# Editing a minibinder against a Chloroflexota anti-sigma factor antagonist

The target was an anti-sigma factor antagonist from Chloroflexota.

Target sequence: MEITITTTGVIDQIIITGSIDALTAPQLINTINAHIHDGHPNVIADFSKVEFMSSAGLRAILASVKEARANGGDFRLAAPQPNVEKVLKMSGFHNIVKVFTNVDDALASFESQNNG

Starting binder sequence: SFADEISAVMAKYDRKFARLMALLSRYEALGPGNRPARRQIARTWRRLKRALKRMSRQLRSILRREAAQ

Modelled complex:
């Protein structure tokens, strides 16, 4: 699993490549938490290159939403592949995390909301 | 604590999620020609999906209560 981070203004775009499972999720959680605690609580997880996600990935999403909102921001998903999108819908997690078809829509969602 | 509430829900969630994914794999492996077996899997799968959605609403509620504190 590889993680690449790009910052646009006050929004971190975290690009994840590969699989999110019990072996890889701790690194993802730690990376996201470090950025939130460093003053970047507005996070877009770019899922365009995520090929597989287990329930450990759902746990990571939940933890990231919790941490971002506790720090005055939000954690949002962009561009999930069809298999991951199906998992999010079947699991009901689309009711917990905001999911966007592409990164540009996720970026725009932060600009249209004046959240503290 | 809210962390304990989340952990308790997620423990049940993980077990049901694993079972749901196993049933989906069986459903796809049967193919469209085995309708009775697919219908039986689909009934169980729908029950699991409803349970997972109920648990996701519990998680959302826990997060909202924590934010209101």

Every structure and every effect on binding described here was computed rather than measured.

## The hydrophobic contacts and their edges

The F17A edit seemed to hurt predicted binding relative to the reference, meaning the best design so far, here the starting binder. F17, on the binder's first helix, had rested against the target's S55, L58 and V87. Alanine left only a methyl group in place of the ring, probably opening a cavity, and the variant could not be placed reliably on the target.

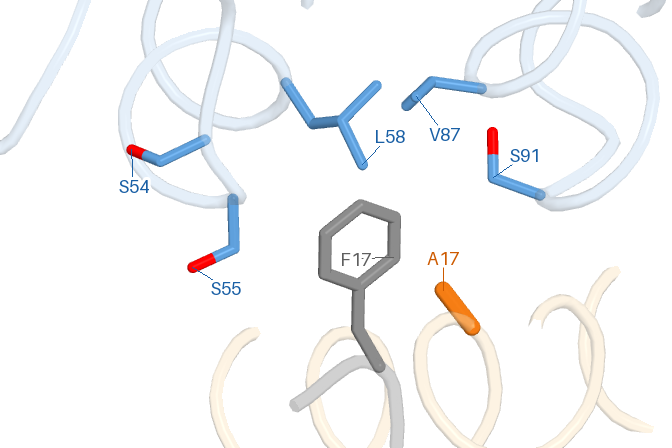
F17A beside target S54, S55, L58, V87 and S91, with the old side chain in gray, the new one in orange and target residues in blue. Only one of the repeated predictions is pictured each time, with dashes for its possible hydrogen bonds; only those that persist from model to model count as bonds in the text.

Swapping in L63G made for a weaker predicted binder, with an uncertain binding position. L63, on the binder's second helix, had leaned on target L62 and K66. Glycine has no side chain to cover that surface and also tends to destabilize helices, so either could have contributed.

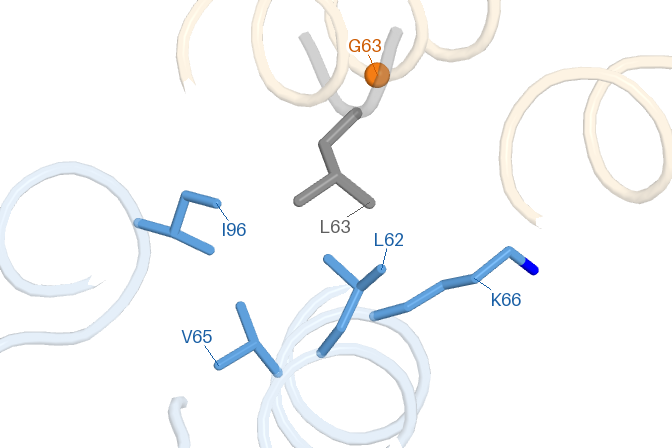
L63G, laid onto the reference pose, near target L62, V65, K66 and I96.

Predicted affinity for the F17H variant went down, and no dependable complex emerged. Histidine kept a ring at binder position 17, but a smaller one with polar nitrogens. Target L58 and V87 have no side-chain groups that could hydrogen bond with them, which suggested that a ring alone was not enough.

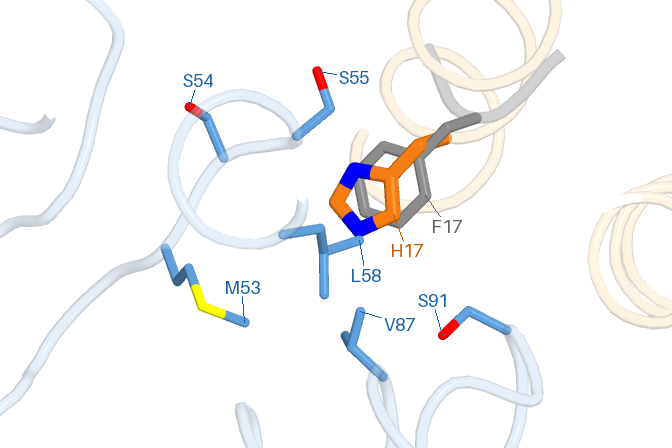
F17H among target M53, S54, S55, L58, V87 and S91.

The K53E edit seemed to do nothing to predicted binding, so the reference stayed. K53, on the binder's second helix, had only grazed the target stretch from K89 to G92. Glutamate made no lasting contact, while binder S56 gained a hydrogen bond to target N95. Charge at this edge apparently mattered little.

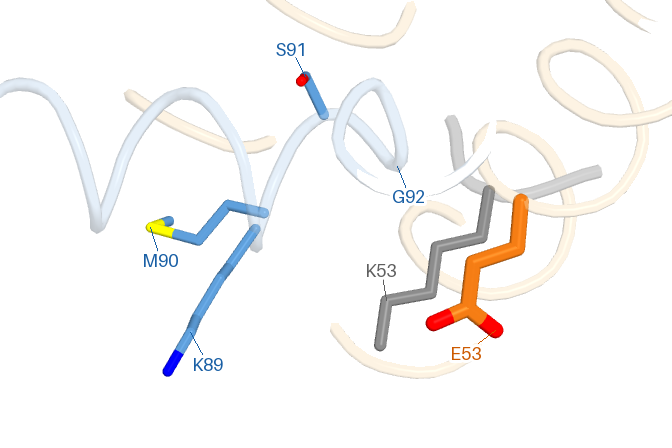
K53E alongside target K89, M90, S91 and G92.

With Y13Q swapped in, the binder came out weaker in the prediction and had no well-defined placement. Y13, on the binder's first helix, had nestled against target L58, S91 and F93 while hydrogen bonding to both the side chain and backbone of S91. Glutamine can form hydrogen bonds too, but it probably could not replace tyrosine's pairing of a broad ring with a firmly positioned hydroxyl.

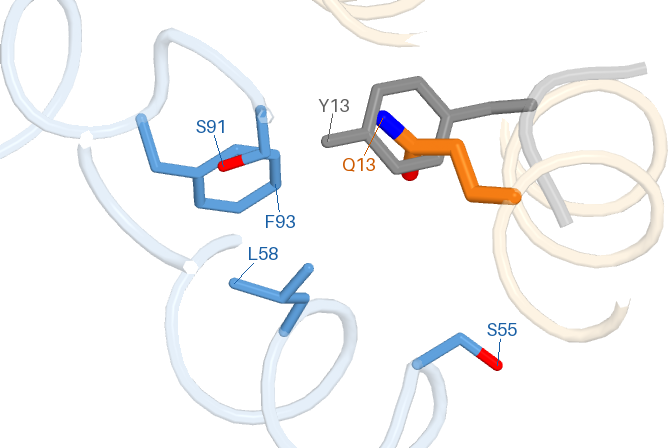
Y13Q near target S55, L58, S91 and F93.

## The end of the second helix

Predicted affinity for the E66M variant stayed about the same, and the edit was not kept. Binder E66 had lain against the target's K66 and formed a salt bridge with it. Methionine cannot make that bridge, though its long chain might still lie along the lysine. The variant's pose was unreliable, however, so this was weak evidence that the charge was dispensable.

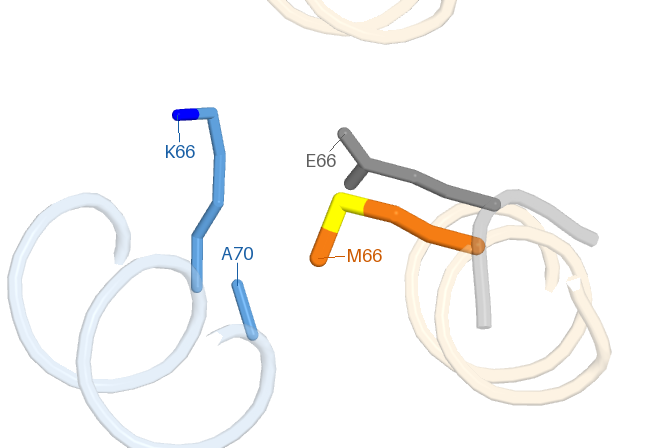
E66M next to target K66 and A70.

## The second helix facing target S91 and F93

The L52H edit seemed to hurt predicted binding, leaving the binder's position in doubt. Binder L52 had only brushed target M90 and S91, so its direct contacts did little to explain the drop. A polar ring may have suited the space near those residues poorly, or disturbed the fit between the binder's own helices.

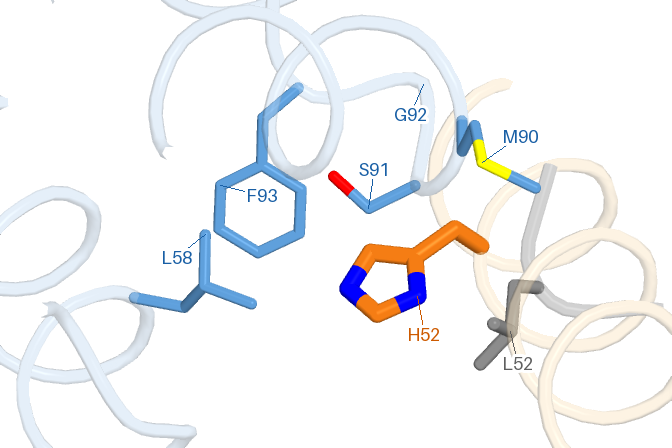
L52H near target L58, M90, S91, G92 and F93.

Swapping in L59K gave a weaker predicted binder that could not be docked with confidence. Binder L59 had sat against a hydrophobic patch formed by target L62, F93 and I96. Lysine likely fitted that patch less well, and its charged tip would be costly to bury there.

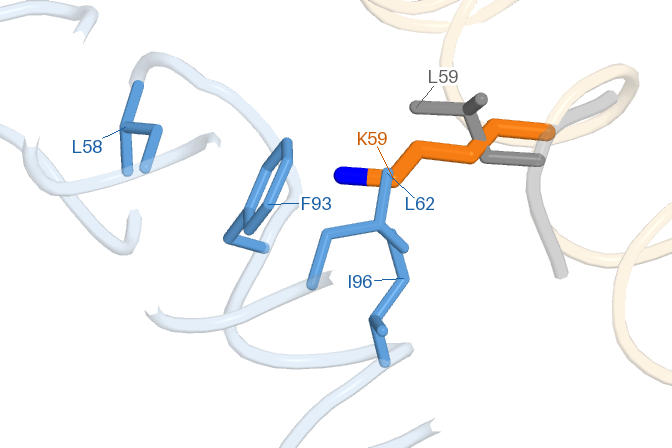
L59K, laid onto the reference pose, beside target L58, L62, F93 and I96.

Predicted affinity for the L59Y variant also went down, again without a trustworthy pose. Tyrosine is uncharged, but it is longer and more rigid than leucine and carries a polar hydroxyl. The patch around target L62, F93 and I96 appeared to be selective about shape as well as chemistry.

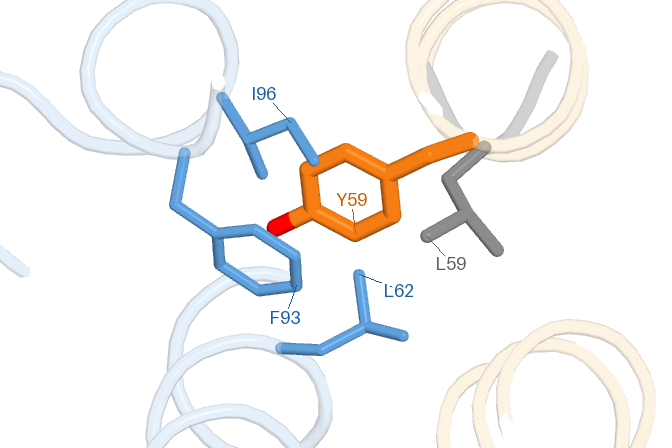
L59Y, laid onto the reference pose, beside target L62, F93 and I96.

## Beside target M90

The W45L edit seemed to help predicted binding, and this variant became the reference. W45, on the binder's second helix, had pressed against target M90, whereas leucine made no consistent target contact. Binder Y13 also lost its packing against target S91, though not its hydrogen bonds. The contacts did not explain the gain, but the bulky tryptophan may have hindered how the binder settled around M90.

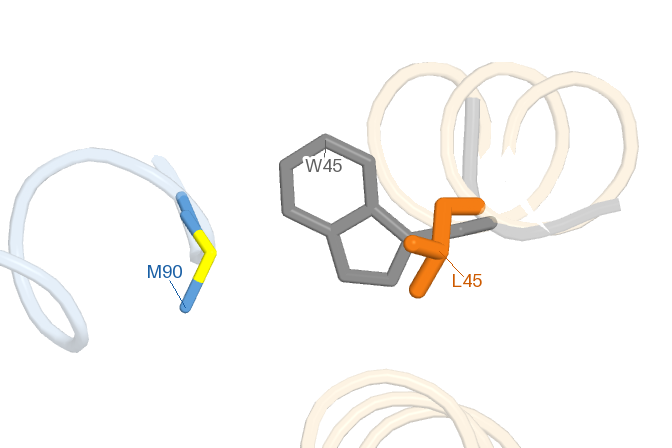
W45L beside target M90.

## The helix ends and the hydrophobic face

With F2L swapped in, the binder ended up weaker in the prediction. Neither phenylalanine nor leucine at this position, near the start of the first helix, kept up any contact with the target. The cause was therefore unclear, though an effect on the binder's own structure was possible.

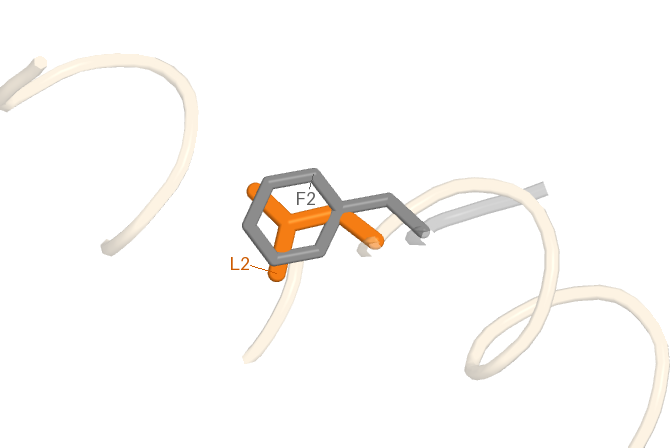
F2L, with no target residue close enough to be drawn.

Predicted affinity for the F17M variant went down, and its placement was uncertain. Methionine is hydrophobic, but slim and flexible where phenylalanine is broad and flat. Together with the alanine and histidine results, this suggested that the site by target S55, L58 and V87 favored a large, rigid, nonpolar ring.

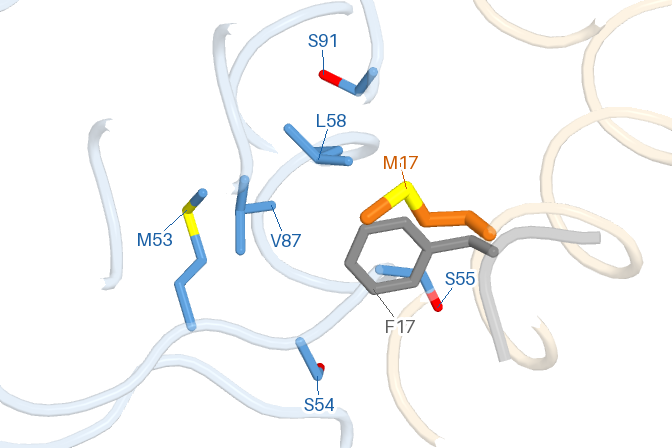
F17M among target M53, S54, S55, L58, V87 and S91.

The E66V edit seemed to hurt predicted binding and gave no convincing pose. Valine could not keep binder E66's salt bridge to target K66, but neither could methionine, which had been about neutral on the earlier reference. Lost charge was thus unlikely to be the whole story. Valine's short reach and the poor fit of beta-branched residues in helices were plausible causes.

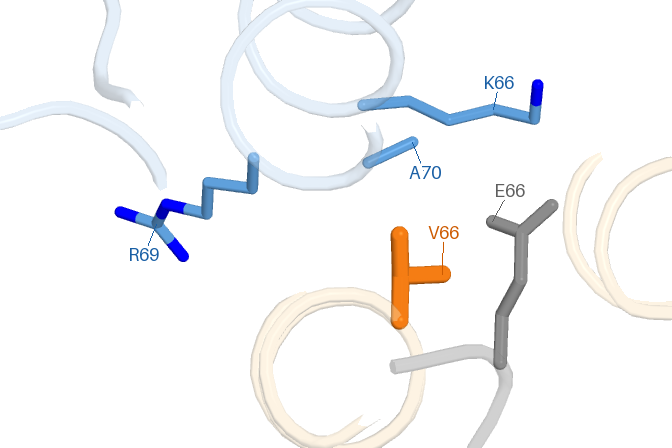
E66V near target K66, R69 and A70.

Swapping in L59F left the binder weaker by prediction, even though phenylalanine still met target L62, F93 and I96. The contacts around it shifted. Binder F2 picked up target K66, binder I6 moved from target K66 to L62, and binder L63 reached target V65. Meanwhile, binder M10 lost target L62, and binder D14 lost its salt bridge to target R59. The larger ring probably nudged the helices out of position, consistent with leucine fitting better than any replacement tried.

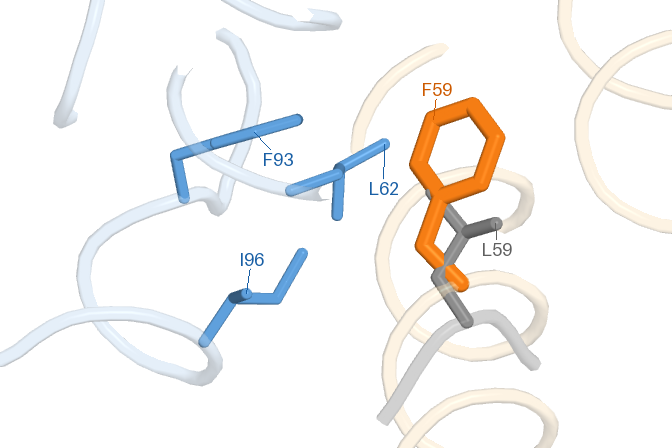
L59F against target L62, F93 and I96.

## Around target M90, G92 and R59

Predicted affinity for the L24V variant stayed about the same, so leucine was retained. Both side chains, on the binder's first helix, touched target M90. Elsewhere, binder Y13 lost contact with target L58 and binder L59 with target F93, at no evident cost. This position seemed to tolerate a shorter nonpolar residue.

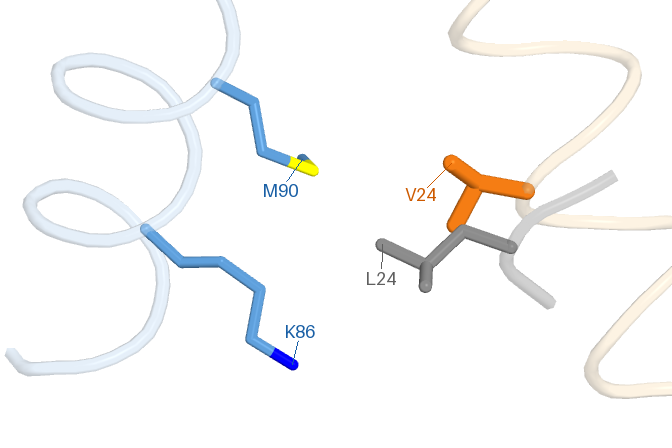
L24V near target K86 and M90.

The S56A edit seemed to help predicted binding and was carried forward alongside W45L. Binder S56 had sat against target G92 and hydrogen bonded to its backbone. Alanine gave up the bond but kept the close contact. Glycine lets a neighboring helix come very near, and alanine may have suited that tight spot because it is small, favors helices and has no hydroxyl to strip of water.

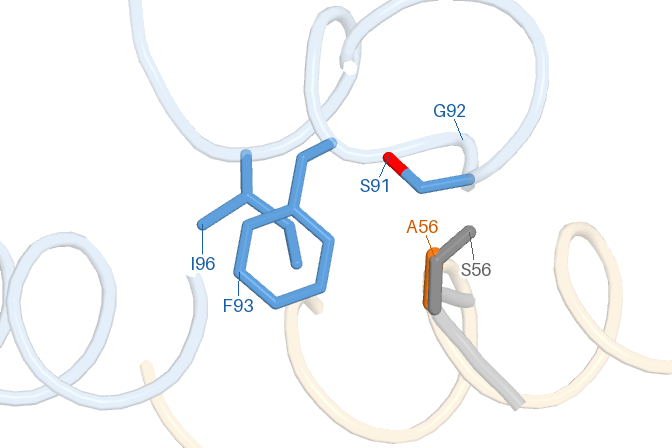
S56A beside target S91, G92, F93 and I96.

With D14S swapped in, the result was a weaker predicted binder. D14, on the binder's first helix, had formed a salt bridge with target R59, while serine only skimmed target S55 and R59. Binder L63 also lost contact with target L62. A short, neutral side chain probably could not hold the arginine as aspartate's negative charge had.

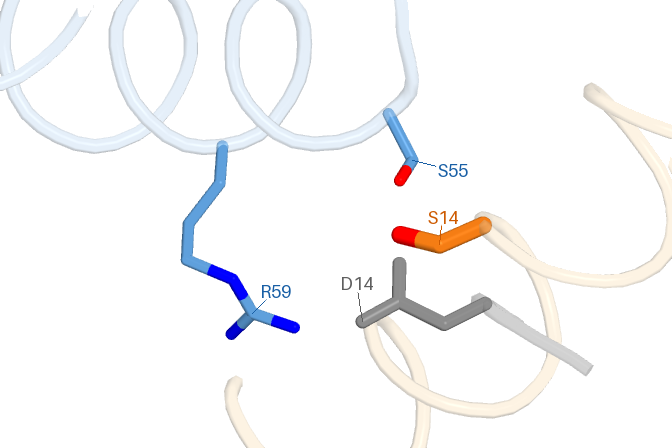
D14S near target S55 and R59.

Predicted affinity for the K49S variant went up, making it the new reference. K49, on the binder's second helix, had lain against target M90. Serine kept that contact and added a hydrogen bond to the M90 backbone, while binder F17 gained contact with target S54. The short side chain may have allowed a closer approach while putting its hydroxyl within reach of the main chain.

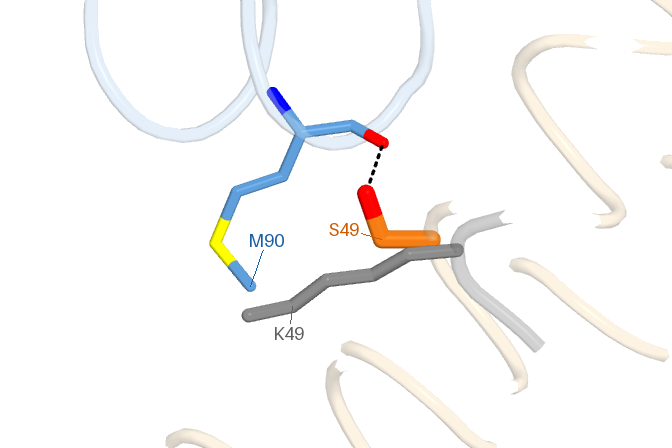
K49S beside target M90.

## The start of the first helix

The F2L edit, now made on the reference carrying W45L/K49S/S56A, again seemed to hurt predicted binding. As before, neither side chain stayed in touch with the target. Seeing the drop on both backgrounds suggested that binder F2 had some indirect role, which the interface contacts did not reveal.

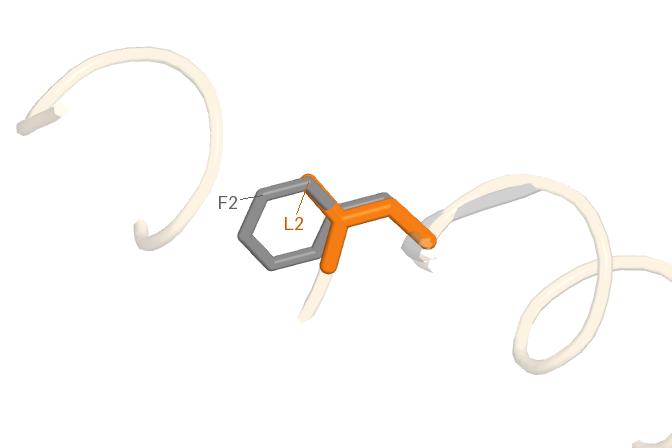
F2L on the updated reference, with no target residue near enough to be drawn.

## The whole interface

The best design overall carried W45L/K49S/S56A. Its predicted binding was far better than that of the starting binder, and its interface was modelled with confidence.

Final binder sequence: SFADEISAVMAKYDRKFARLMALLSRYEALGPGNRPARRQIARTLRRLSRALKRMARQLRSILRREAAQ

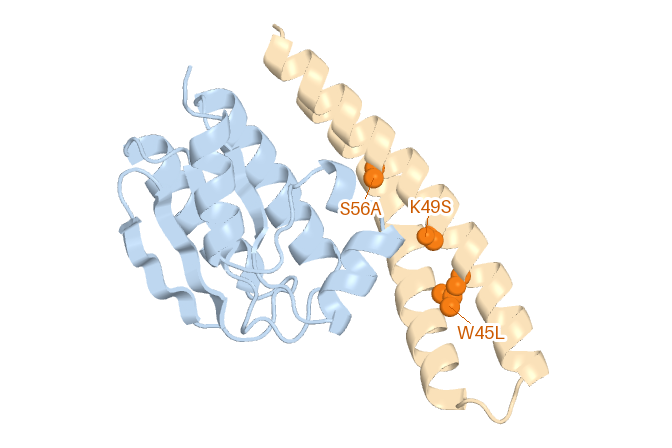
The whole final complex, with the target in pale blue, the binder in pale orange and the side chains that differ from the start as orange spheres.

The predictions favored preserving the binder's hydrophobic anchors. Binder position 17 needed phenylalanine against target L58 and V87, and position 13 favored a tyrosine that covered target L58 and F93 while hydrogen bonding to S91. Leucine suited binder position 59, facing target L62, F93 and I96, and position 63, facing target L62 and K66. Binder I6 and M10 extended this surface, although neither was edited.

Among the charged contacts, the predictions favored aspartate at binder position 14, opposite target R59. Position 66 did better with a long side chain beside target K66, though the need for its charge remained uncertain. Binder E28 also paired with target K86 in the final model, but its contribution was untested.

Along target M90 to G92, the predictions favored trimming the second helix. All the retained edits made a binder side chain smaller: leucine at 45, which touched target M90 in the final model, serine at 49 for a backbone hydrogen bond, and alanine at 56 against target G92. Binder positions 24 and 53 tolerated the edits tried.

The changes to avoid, by these predictions, were replacing the binder's rings at 13 and 17, removing the charge at 14, and putting lysine or an aromatic ring at 59. The same went for histidine at 52, glycine at 63, valine at 66 and leucine at 2, even though that last position lay off the interface.